# Mutating an antibody Fv against prolactin-induced protein

The target is prolactin-induced protein from Erinaceus europaeus.

Target sequence: MDMEIQRELENQDEITLKGSLKTELKECMVAKVFLVSSYPMSGPFYYTYTTCLCEDSPKTFYWEFPVVRQVDIALVAKIISEENICTDAISVIPNKGNFTYIRRKLSPQ

Starting Fv, numbered sequentially along each chain: VH: QVQLQQSGPDVVRPGVSVKISCKGSGYNFTDYSTHWVKQSHAKSLEWIGVIIPQFGEIKYNQKFKGKAAITVDKSSSTAYLELARLTSEDSAIYYCASGLGLFRPNYWGQGTSVTVSS VL: DIVLTQSPATLSVTPGDSVSLSCRASQTAYYYFHWYQQKSHESPRLLIKYIKRLVSGIPSRFSGSGSGTDFTLSINSVETEDFGMYFCQQVGSDYITFGAGTKLELK

The two are predicted to dock like this:
Amino acid sequence: MDMEIQRELENQDEITLKGSLKTELKECMVAKVFLVSSYPMSGPFYYTYTTCLCEDSPKTFYWEFPVVRQVDIALVAKIISEENICTDAISVIPNKGNFTYIRRKLSPQ
Amino acid sequence: QVQLQQSGPDVVRPGVSVKISCKGSGYNFTDYSTHWVKQSHAKSLEWIGVIIPQFGEIKYNQKFKGKAAITVDKSSSTAYLELARLTSEDSAIYYCASGLGLFRPNYWGQGTSVTVSS
Amino acid sequence: DIVLTQSPATLSVTPGDSVSLSCRASQTAYYYFHWYQQKSHESPRLLIKYIKRLVSGIPSRFSGSGSGTDFTLSINSVETEDFGMYFCQQVGSDYITFGAGTKLELK
């Protein structure tokens, strides 16, 4: 399971974070994708995505939030055991790589 | 260039259902959220719910649970709003709207008038 | 459950007047607060985002301010093209709320 931040779109007081998640495994897995921060945020920053991740189905995630002070954030992907998310395939939990993150430091301006 | 084209007006009898379409073009439909918003004759706006087509995840305003059903057809880049068991209170203009991120509509369709007439 | 209360319901003005439209939230609203304009027979459009950020192409006579539960849209020297409805919007973690709107009309 590989995760990357493909683009951060910034203006002076706001950011659009575009994350992507893909797997090279030939199996499907249920991924929970969310943001965490070093300083309490609010609102849509805390929205959590749950999706079925398969080899040829990379996923793209968007968050839009203001940055009004310096903050450390992480984009987190966690493989979970949840039924009825992968309806057309059997989902697995890998022995390794079932939790990954990317950190970024964000500042106003 | 971004366009949200909605289906035409409907006049229907009480008790039936209506299904409104919203076709998006000029953007990546599966990546953007699609919202539905009701505008009553008093001009007020009420958020009905949102779908993100890539994930199929739907969030509803509690007021519209049991009344509204939101679906998408990704192959045609079309979102749908179905309204069940219509009453005169459902007569309104219904808008679809889309944007990046989950919850700030930037682009709006032209609206679809639904009239429930006995 | 967040309620947005807009006041006044109607503002009757003459072009050239400066006006302020109020929106009060029932709970603290953070940066996720926006204003929409809707002219007659048109769809709503985004006017101001994140309390005070003017959307590209919107005239500078429009401005937004506020914090906590009290937010204001100001129009400095109203023009005839500004008549219509104005809605505030607040965004929670997984929902949207609109105010009931303020109608700006010719006196």

All structures and changes in binding described here are computed predictions, not measurements.

## 1. Light framework and CDR-L3

What happens with light K49H in the framework and light V91L in CDR-L3?

Result: The variant underperforms the starting sequence in silico. Light H49 hydrogen-bonds to target E14 where lysine made a salt bridge, and light L91 rests on target P44 as valine did. Weaker charge pairing may be the cost, though two neighbouring CDR-L3 contacts also vanish. The start remains the parent sequence, which changes only when a variant outperforms it.

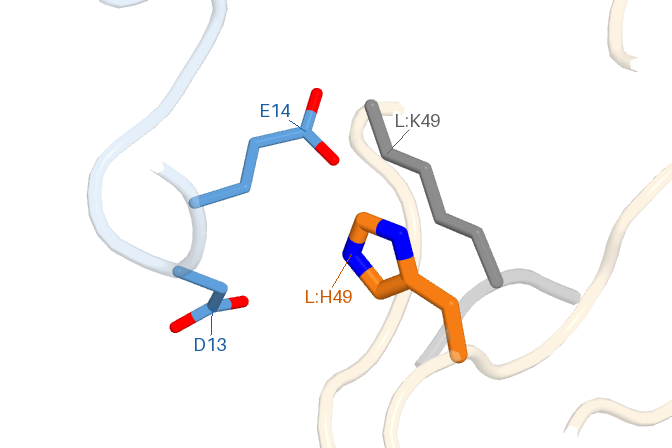
Light K49H beside target D13 and E14, with the old side chain gray, the new one orange and target residues blue. The close-ups each come from a single predicted structure, whose polar contacts are dashed; a bond that most other predictions lack is treated as absent in the text.

## 2. CDR-L1

How does the Fv respond to light Y31N and Y32E?

Result: It underperforms in silico, and the model cannot place it reliably on the target. In the parent sequence, light Y31 covers target P66 and V68, while light Y32 lies against target G43, P44, F65 and P66 and hydrogen-bonds to the S42 backbone. Smaller polar side chains probably suit this largely nonpolar patch poorly.

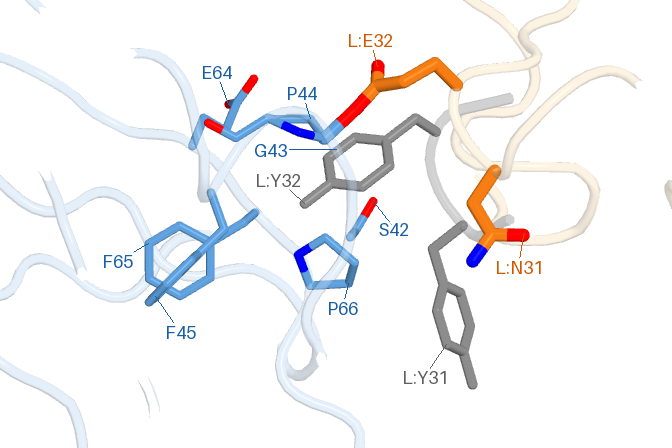
Light Y31N and Y32E near target S42, P44, F65 and P66.

## 3. CDR-H2 and CDR-L3

What comes of combining heavy F55H with light G92N?

Result: This pair outperforms the parent sequence in silico and is carried forward. Heavy H55 keeps phenylalanine's packing against target Y49, T51, K59 and F61, and its polar ring adds hydrogen bonds to T51 and the T60 backbone. Heavy D31 and Q54 gain hydrogen bonds nearby. Light position 92 only grazes the target either way, so histidine is the likelier contributor, though it is not tested alone.

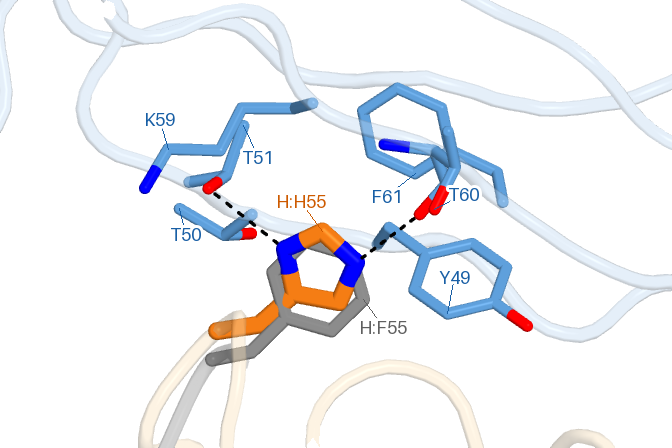
Heavy F55H among target Y49, T51, K59, T60 and F61.

## 4. CDR-H3 and CDR-L1

Where do heavy L100M and light Y30R leave the design?

Result: In silico, it underperforms the parent sequence. Heavy M100 reaches target T16 as well as Y62, and light R30 meets target S42 as tyrosine did. Elsewhere, light Y50 loses its hydrogen bond to target E64 and light R53 leaves target D13. The mutated residues' own contacts do not explain the decline.

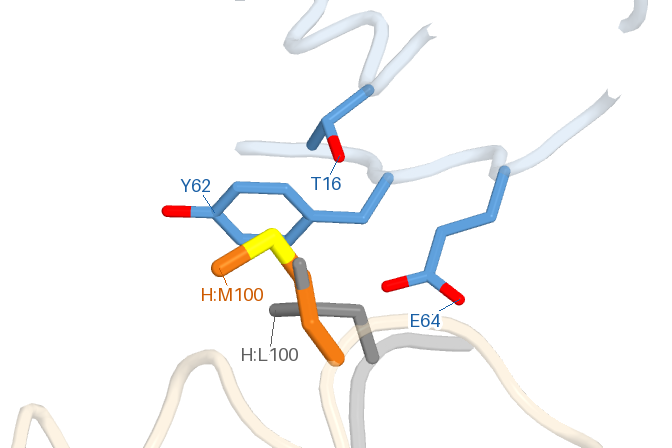
Heavy L100M near target T16, Y62 and E64.

## 5. CDR-H2, CDR-H3 and CDR-L2

What follows from heavy E57N, heavy L102S and light R53N?

Result: The variant outperforms in silico and becomes the parent sequence. Heavy positions 57 and 102 give up their hold on target Y47, and light position 53 leaves target D13. In exchange, heavy S102 hydrogen-bonds to target E64, heavy G101 pairs with the E64 backbone, heavy I52 meets Y47, and light K52 forms a salt bridge with D13. A smaller residue may let CDR-H3 settle against the target strand, but the three effects cannot be separated.

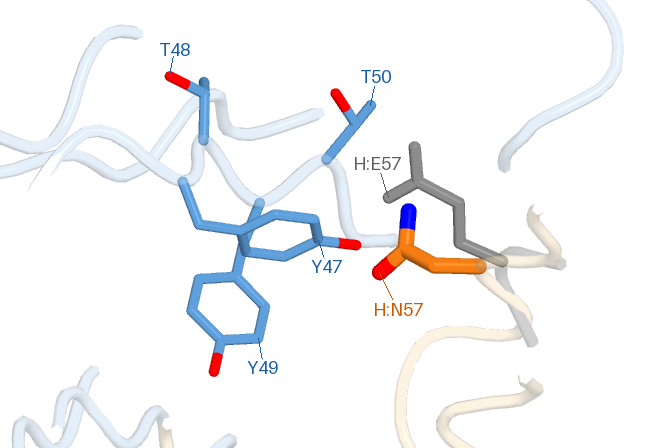
Heavy E57N beside target Y47, Y49 and T50.

## 6. CDR-L2 and CDR-L3

What do light L54Y and D94S do together?

Result: The variant draws level with the parent sequence in silico and is not kept. Light Y54 makes new contacts with target E10 and N11, while light S94 lacks aspartate's contact with target Y47. The heavy G101 backbone bond also goes, so gains and losses may cancel.

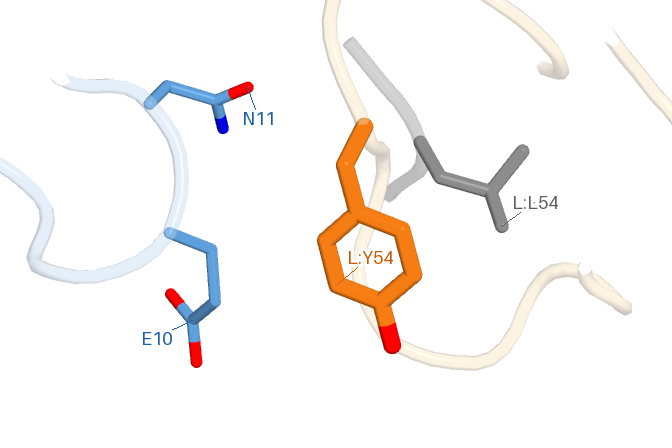
Light L54Y near target E10 and N11.

## 7. CDR-H1 and CDR-L1

How does heavy S33W fare alongside light Y30R?

Result: Together they outperform in silico, giving a new parent sequence. Heavy S33 had no lasting target contact, whereas tryptophan's broad ring packs against target Y47 and Y49 and hydrogen-bonds to Y49. Light R30 simply retains the contact with target S42. Filling unused space beside the two tyrosines is the likely benefit, although neither mutation is isolated.

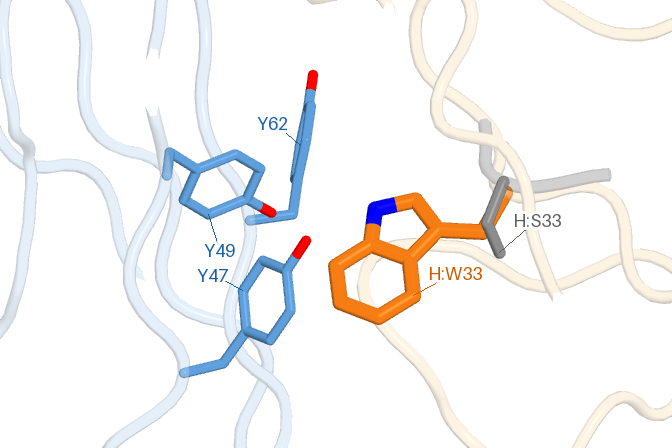
Heavy S33W beside target Y47, Y49 and Y62.

## 8. CDR-H1 and the light framework

What is the effect of heavy D31A with light K49N?

Result: The pair underperforms in silico. Heavy A31 still touches target Y62 but cannot make aspartate's hydrogen bonds to T60 and Y62. Light N49 loses the salt bridge to target E14 and hardly reaches it. Either loss could matter, and both variants that remove this lysine underperform.

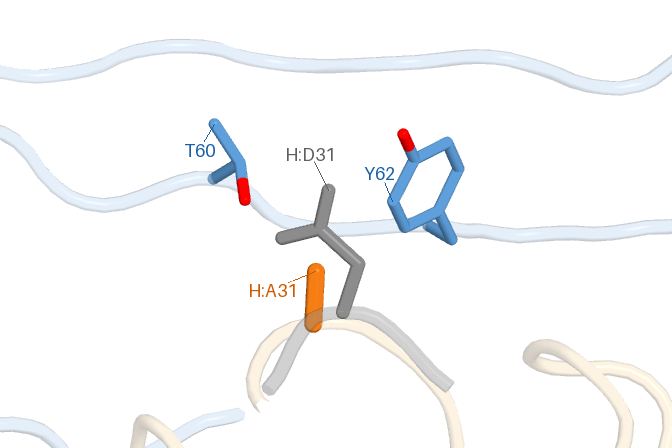
Heavy D31A beside target T60 and Y62.

## 9. CDR-H3, CDR-L1 and CDR-L3

What do heavy G101Y, light R30H and light S93Q bring?

Result: This variant underperforms the parent sequence in silico. Heavy Y101 packs against target T16 and Y62, but glycine's backbone bond to E64 disappears, as does the heavy W33 hydrogen bond to target Y49. Light H30 stays on target S42, and light position 93 shifts from target G43 to Y46. The added bulk may push CDR-H3 out of place.

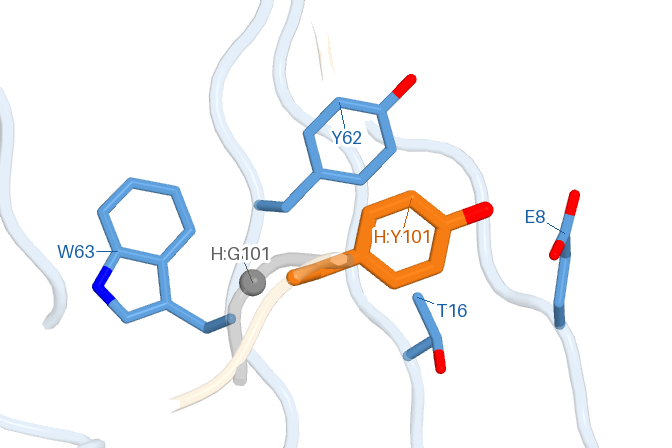
Heavy G101Y near target T16, Y62 and W63.

## 10. CDR-H2 and CDR-H3

What happens with heavy Q54E and F103D?

Result: The variant underperforms by a wide margin in silico. Heavy E54 stays against target K59 and the T60 backbone, though the bond to the T60 side chain goes. Heavy D103 touches target P44 but loses phenylalanine's packing on Y47 and brings a negative charge close to E64. Heavy G101 and light Y50 both lose their bonds to E64, consistent with repulsion.

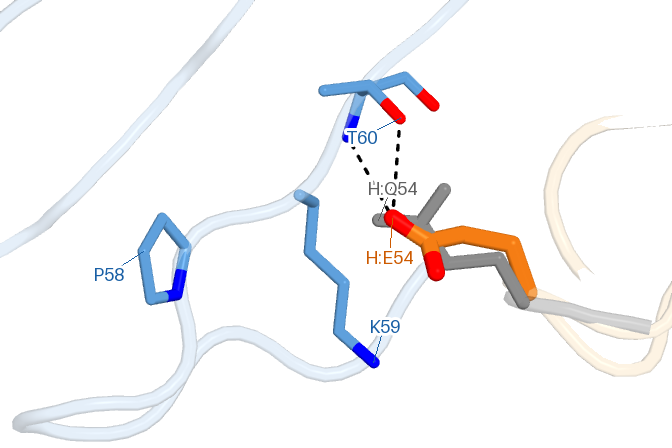
Heavy Q54E beside target P58, K59 and T60.

## 11. CDR-H2

And if heavy Q54E is paired with heavy I52V?

Result: In silico, the variant matches the parent sequence, which stays in place. The shorter heavy V52 keeps target Y49 but loses Y47, and heavy E54 again holds target K59 and the T60 backbone. Both seem tolerated, which points to F103D as the main problem in variant 10.

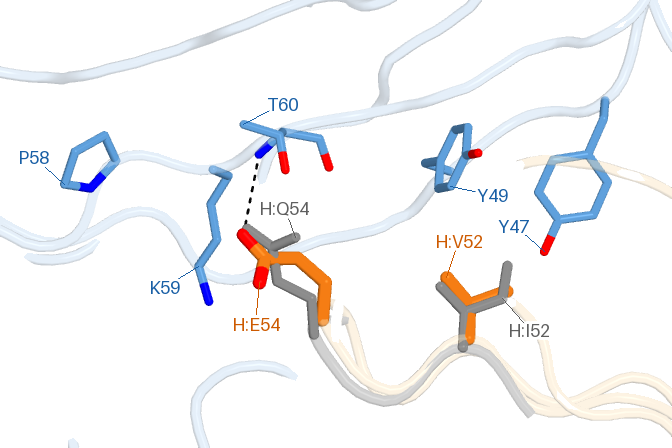
Heavy I52V and Q54E near target Y47, Y49, K59 and T60.

## 12. CDR-H3 and CDR-L3

How do heavy R104K and light V91T compare with the parent sequence?

Result: They perform about equally in silico and are not adopted. Heavy K104 keeps arginine's salt bridge to target E64 and adds one to E14, so either positive residue seems to serve. The more polar light T91 largely lets go of target P44, and light Y32 loses some packing, perhaps offsetting the extra bridge.

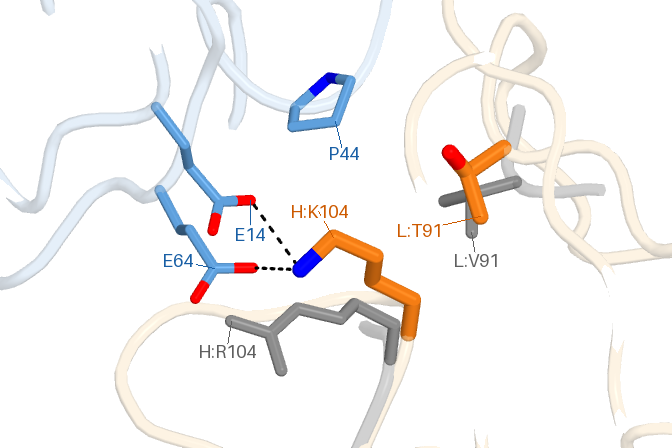
Heavy R104K and light V91T near target E14, P44 and E64.

## 13. CDR-H2 and CDR-H3

What does heavy Q54K do in company with heavy F103D?

Result: The variant severely underperforms in silico, with no dependable bound structure. Judging from the parent sequence, heavy K54 would put a positive charge beside target K59, and heavy D103 would replace the ring on target P44 and Y47 with an acid near E64. Both could repel the target.

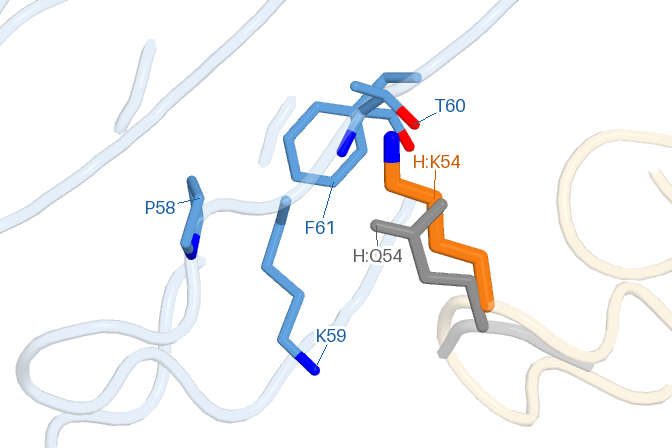
Heavy Q54K laid onto the parent sequence's pose, near target K59, T60 and F61.

## 14. CDR-H1 and CDR-H3

What changes with heavy W33Y and R104N?

Result: The design underperforms in silico. Heavy Y33 keeps the packing and hydrogen bond with target Y49, but unlike tryptophan it misses Y47. Neutral heavy N104 gives up the salt bridge to target E64, and light Y50 loses its hold there too. Less ring surface and less charge are both plausible causes.

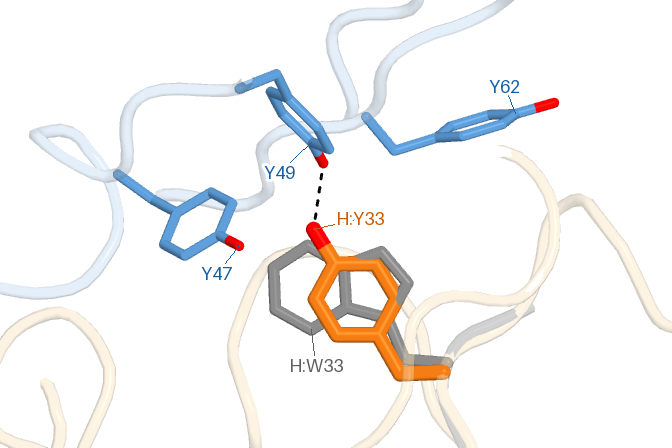
Heavy W33Y beside target Y47, Y49 and Y62.

## 15. CDR-H2

How does the loop take heavy H55Q and N57V?

Result: In silico, the variant underperforms heavily. Heavy Q55 moves toward target Y47, Y49 and T50, abandoning histidine's contacts with T51, K59, T60 and F61. Heavy V57 cannot make the hydrogen bond to the target T50 backbone that asparagine makes in the parent sequence. Heavy D31 also loses both hydrogen bonds, suggesting that the disruption spreads beyond this loop.

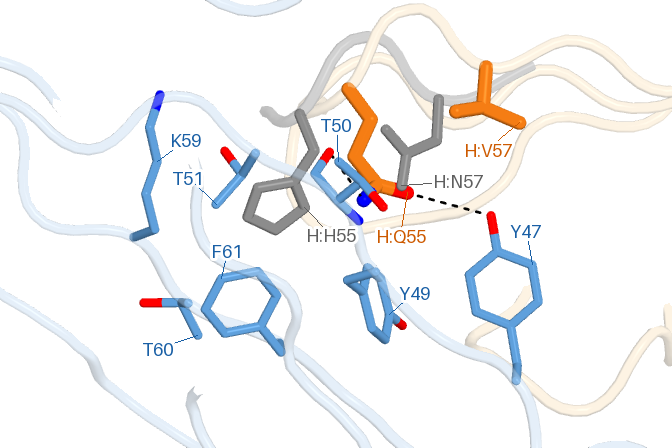
Heavy H55Q and N57V near target Y47, Y49, T50, T51 and F61.

## 16. CDR-H2

What about heavy I52V with heavy N57T?

Result: This combination underperforms in silico. Heavy V52 now only brushes target Y47 and Y49, and heavy T57 touches target T50 without bonding to its backbone. Since I52V is tolerated in variant 11, the lost hydrogen bond is the stronger suspect.

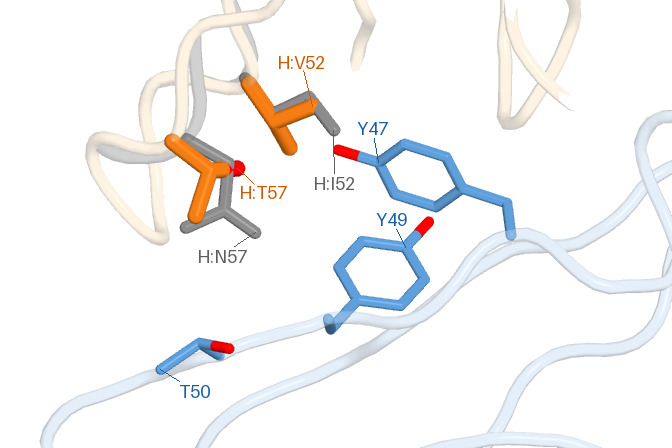
Heavy I52V and N57T near target Y47, Y49 and T50.

## 17. CDR-H2 and CDR-H3

What happens when heavy Q54K accompanies heavy F103T?

Result: The variant greatly underperforms in silico, and its placement on the target is uncertain. Threonine brings no charge near target E64, but it lacks the ring that covered P44 and Y47. Heavy K54 again replaces a hydrogen-bonding glutamine beside target K59, so the two effects remain entangled.

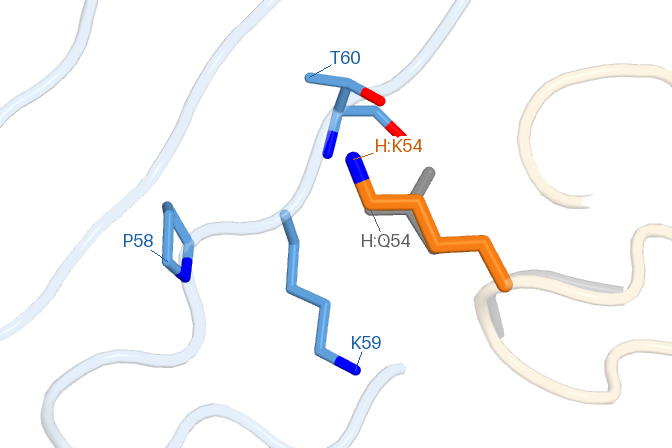
Heavy Q54K laid onto the parent sequence's pose, near target P58, K59 and T60.

## 18. CDR-H2

Where do heavy Q54E and N57D lead?

Result: The pair underperforms the parent sequence in silico. Heavy E54 keeps its contacts with target K59 and T60. Heavy D57 bonds to target Y47 instead of the T50 backbone, and heavy W33 loses its hydrogen bond to target Y49. Given variant 11, N57D is the likelier cause, perhaps because aspartate lacks asparagine's hydrogen-bond donor.

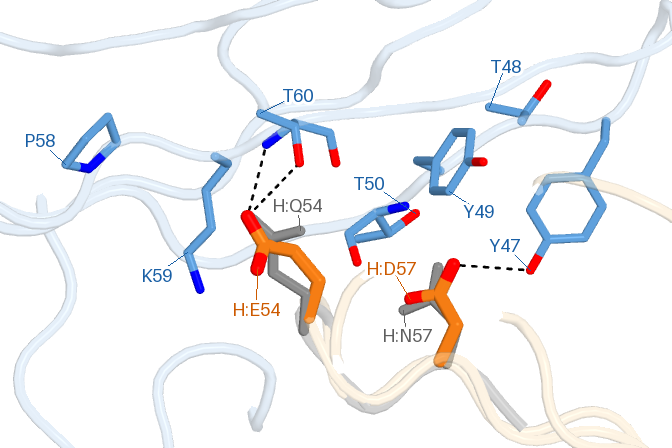
Heavy Q54E and N57D near target Y47, T50, K59 and T60.

## What this target wants

Variant 7 is the best overall and far outperforms the start in silico. It carries heavy S33W, F55H, E57N and L102S, with light Y30R, R53N and G92N.

Final sequence: VH: QVQLQQSGPDVVRPGVSVKISCKGSGYNFTDYWTHWVKQSHAKSLEWIGVIIPQHGNIKYNQKFKGKAAITVDKSSSTAYLELARLTSEDSAIYYCASGLGSFRPNYWGQGTSVTVSS VL: DIVLTQSPATLSVTPGDSVSLSCRASQTARYYFHWYQQKSHESPRLLIKYIKNLVSGIPSRFSGSGSGTDFTLSINSVETEDFGMYFCQQVNSDYITFGAGTKLELK

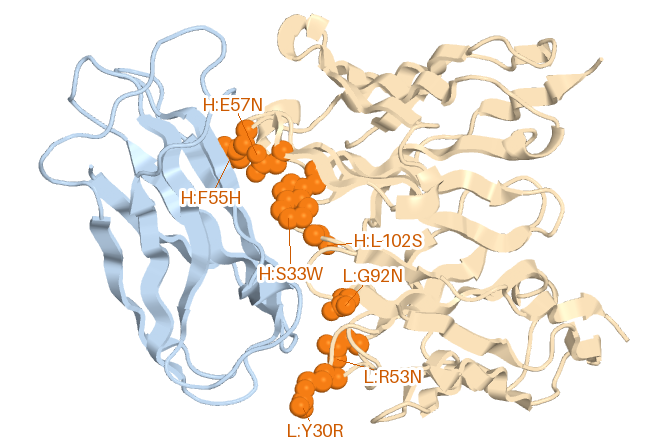
The final complex, with the target pale blue, the binder pale orange and side chains that differ from the start as orange spheres.

The predictions favor aromatic cover for the target's exposed rings and prolines: heavy W33 on Y47 and Y49, heavy F103 on P44 and Y47, and light Y31 and Y32 around P66. Along the target strands they favor well-placed hydrogen bonds, from heavy H55 to T51 and T60, heavy N57 to the T50 backbone, and heavy D31 to T60 and Y62. Heavy position 54 appears to accept glutamine or glutamate.

Target E14 and E64 appear to want positive partners, namely light K49 and arginine or lysine at heavy 104, with light Y50 and a small heavy G101 close by. The predictions disfavor stripping out the interface rings, adding bulk at heavy 101, or placing like charges beside target E64 or K59. Because the mutations are always made in combination, each single-position preference is an inference.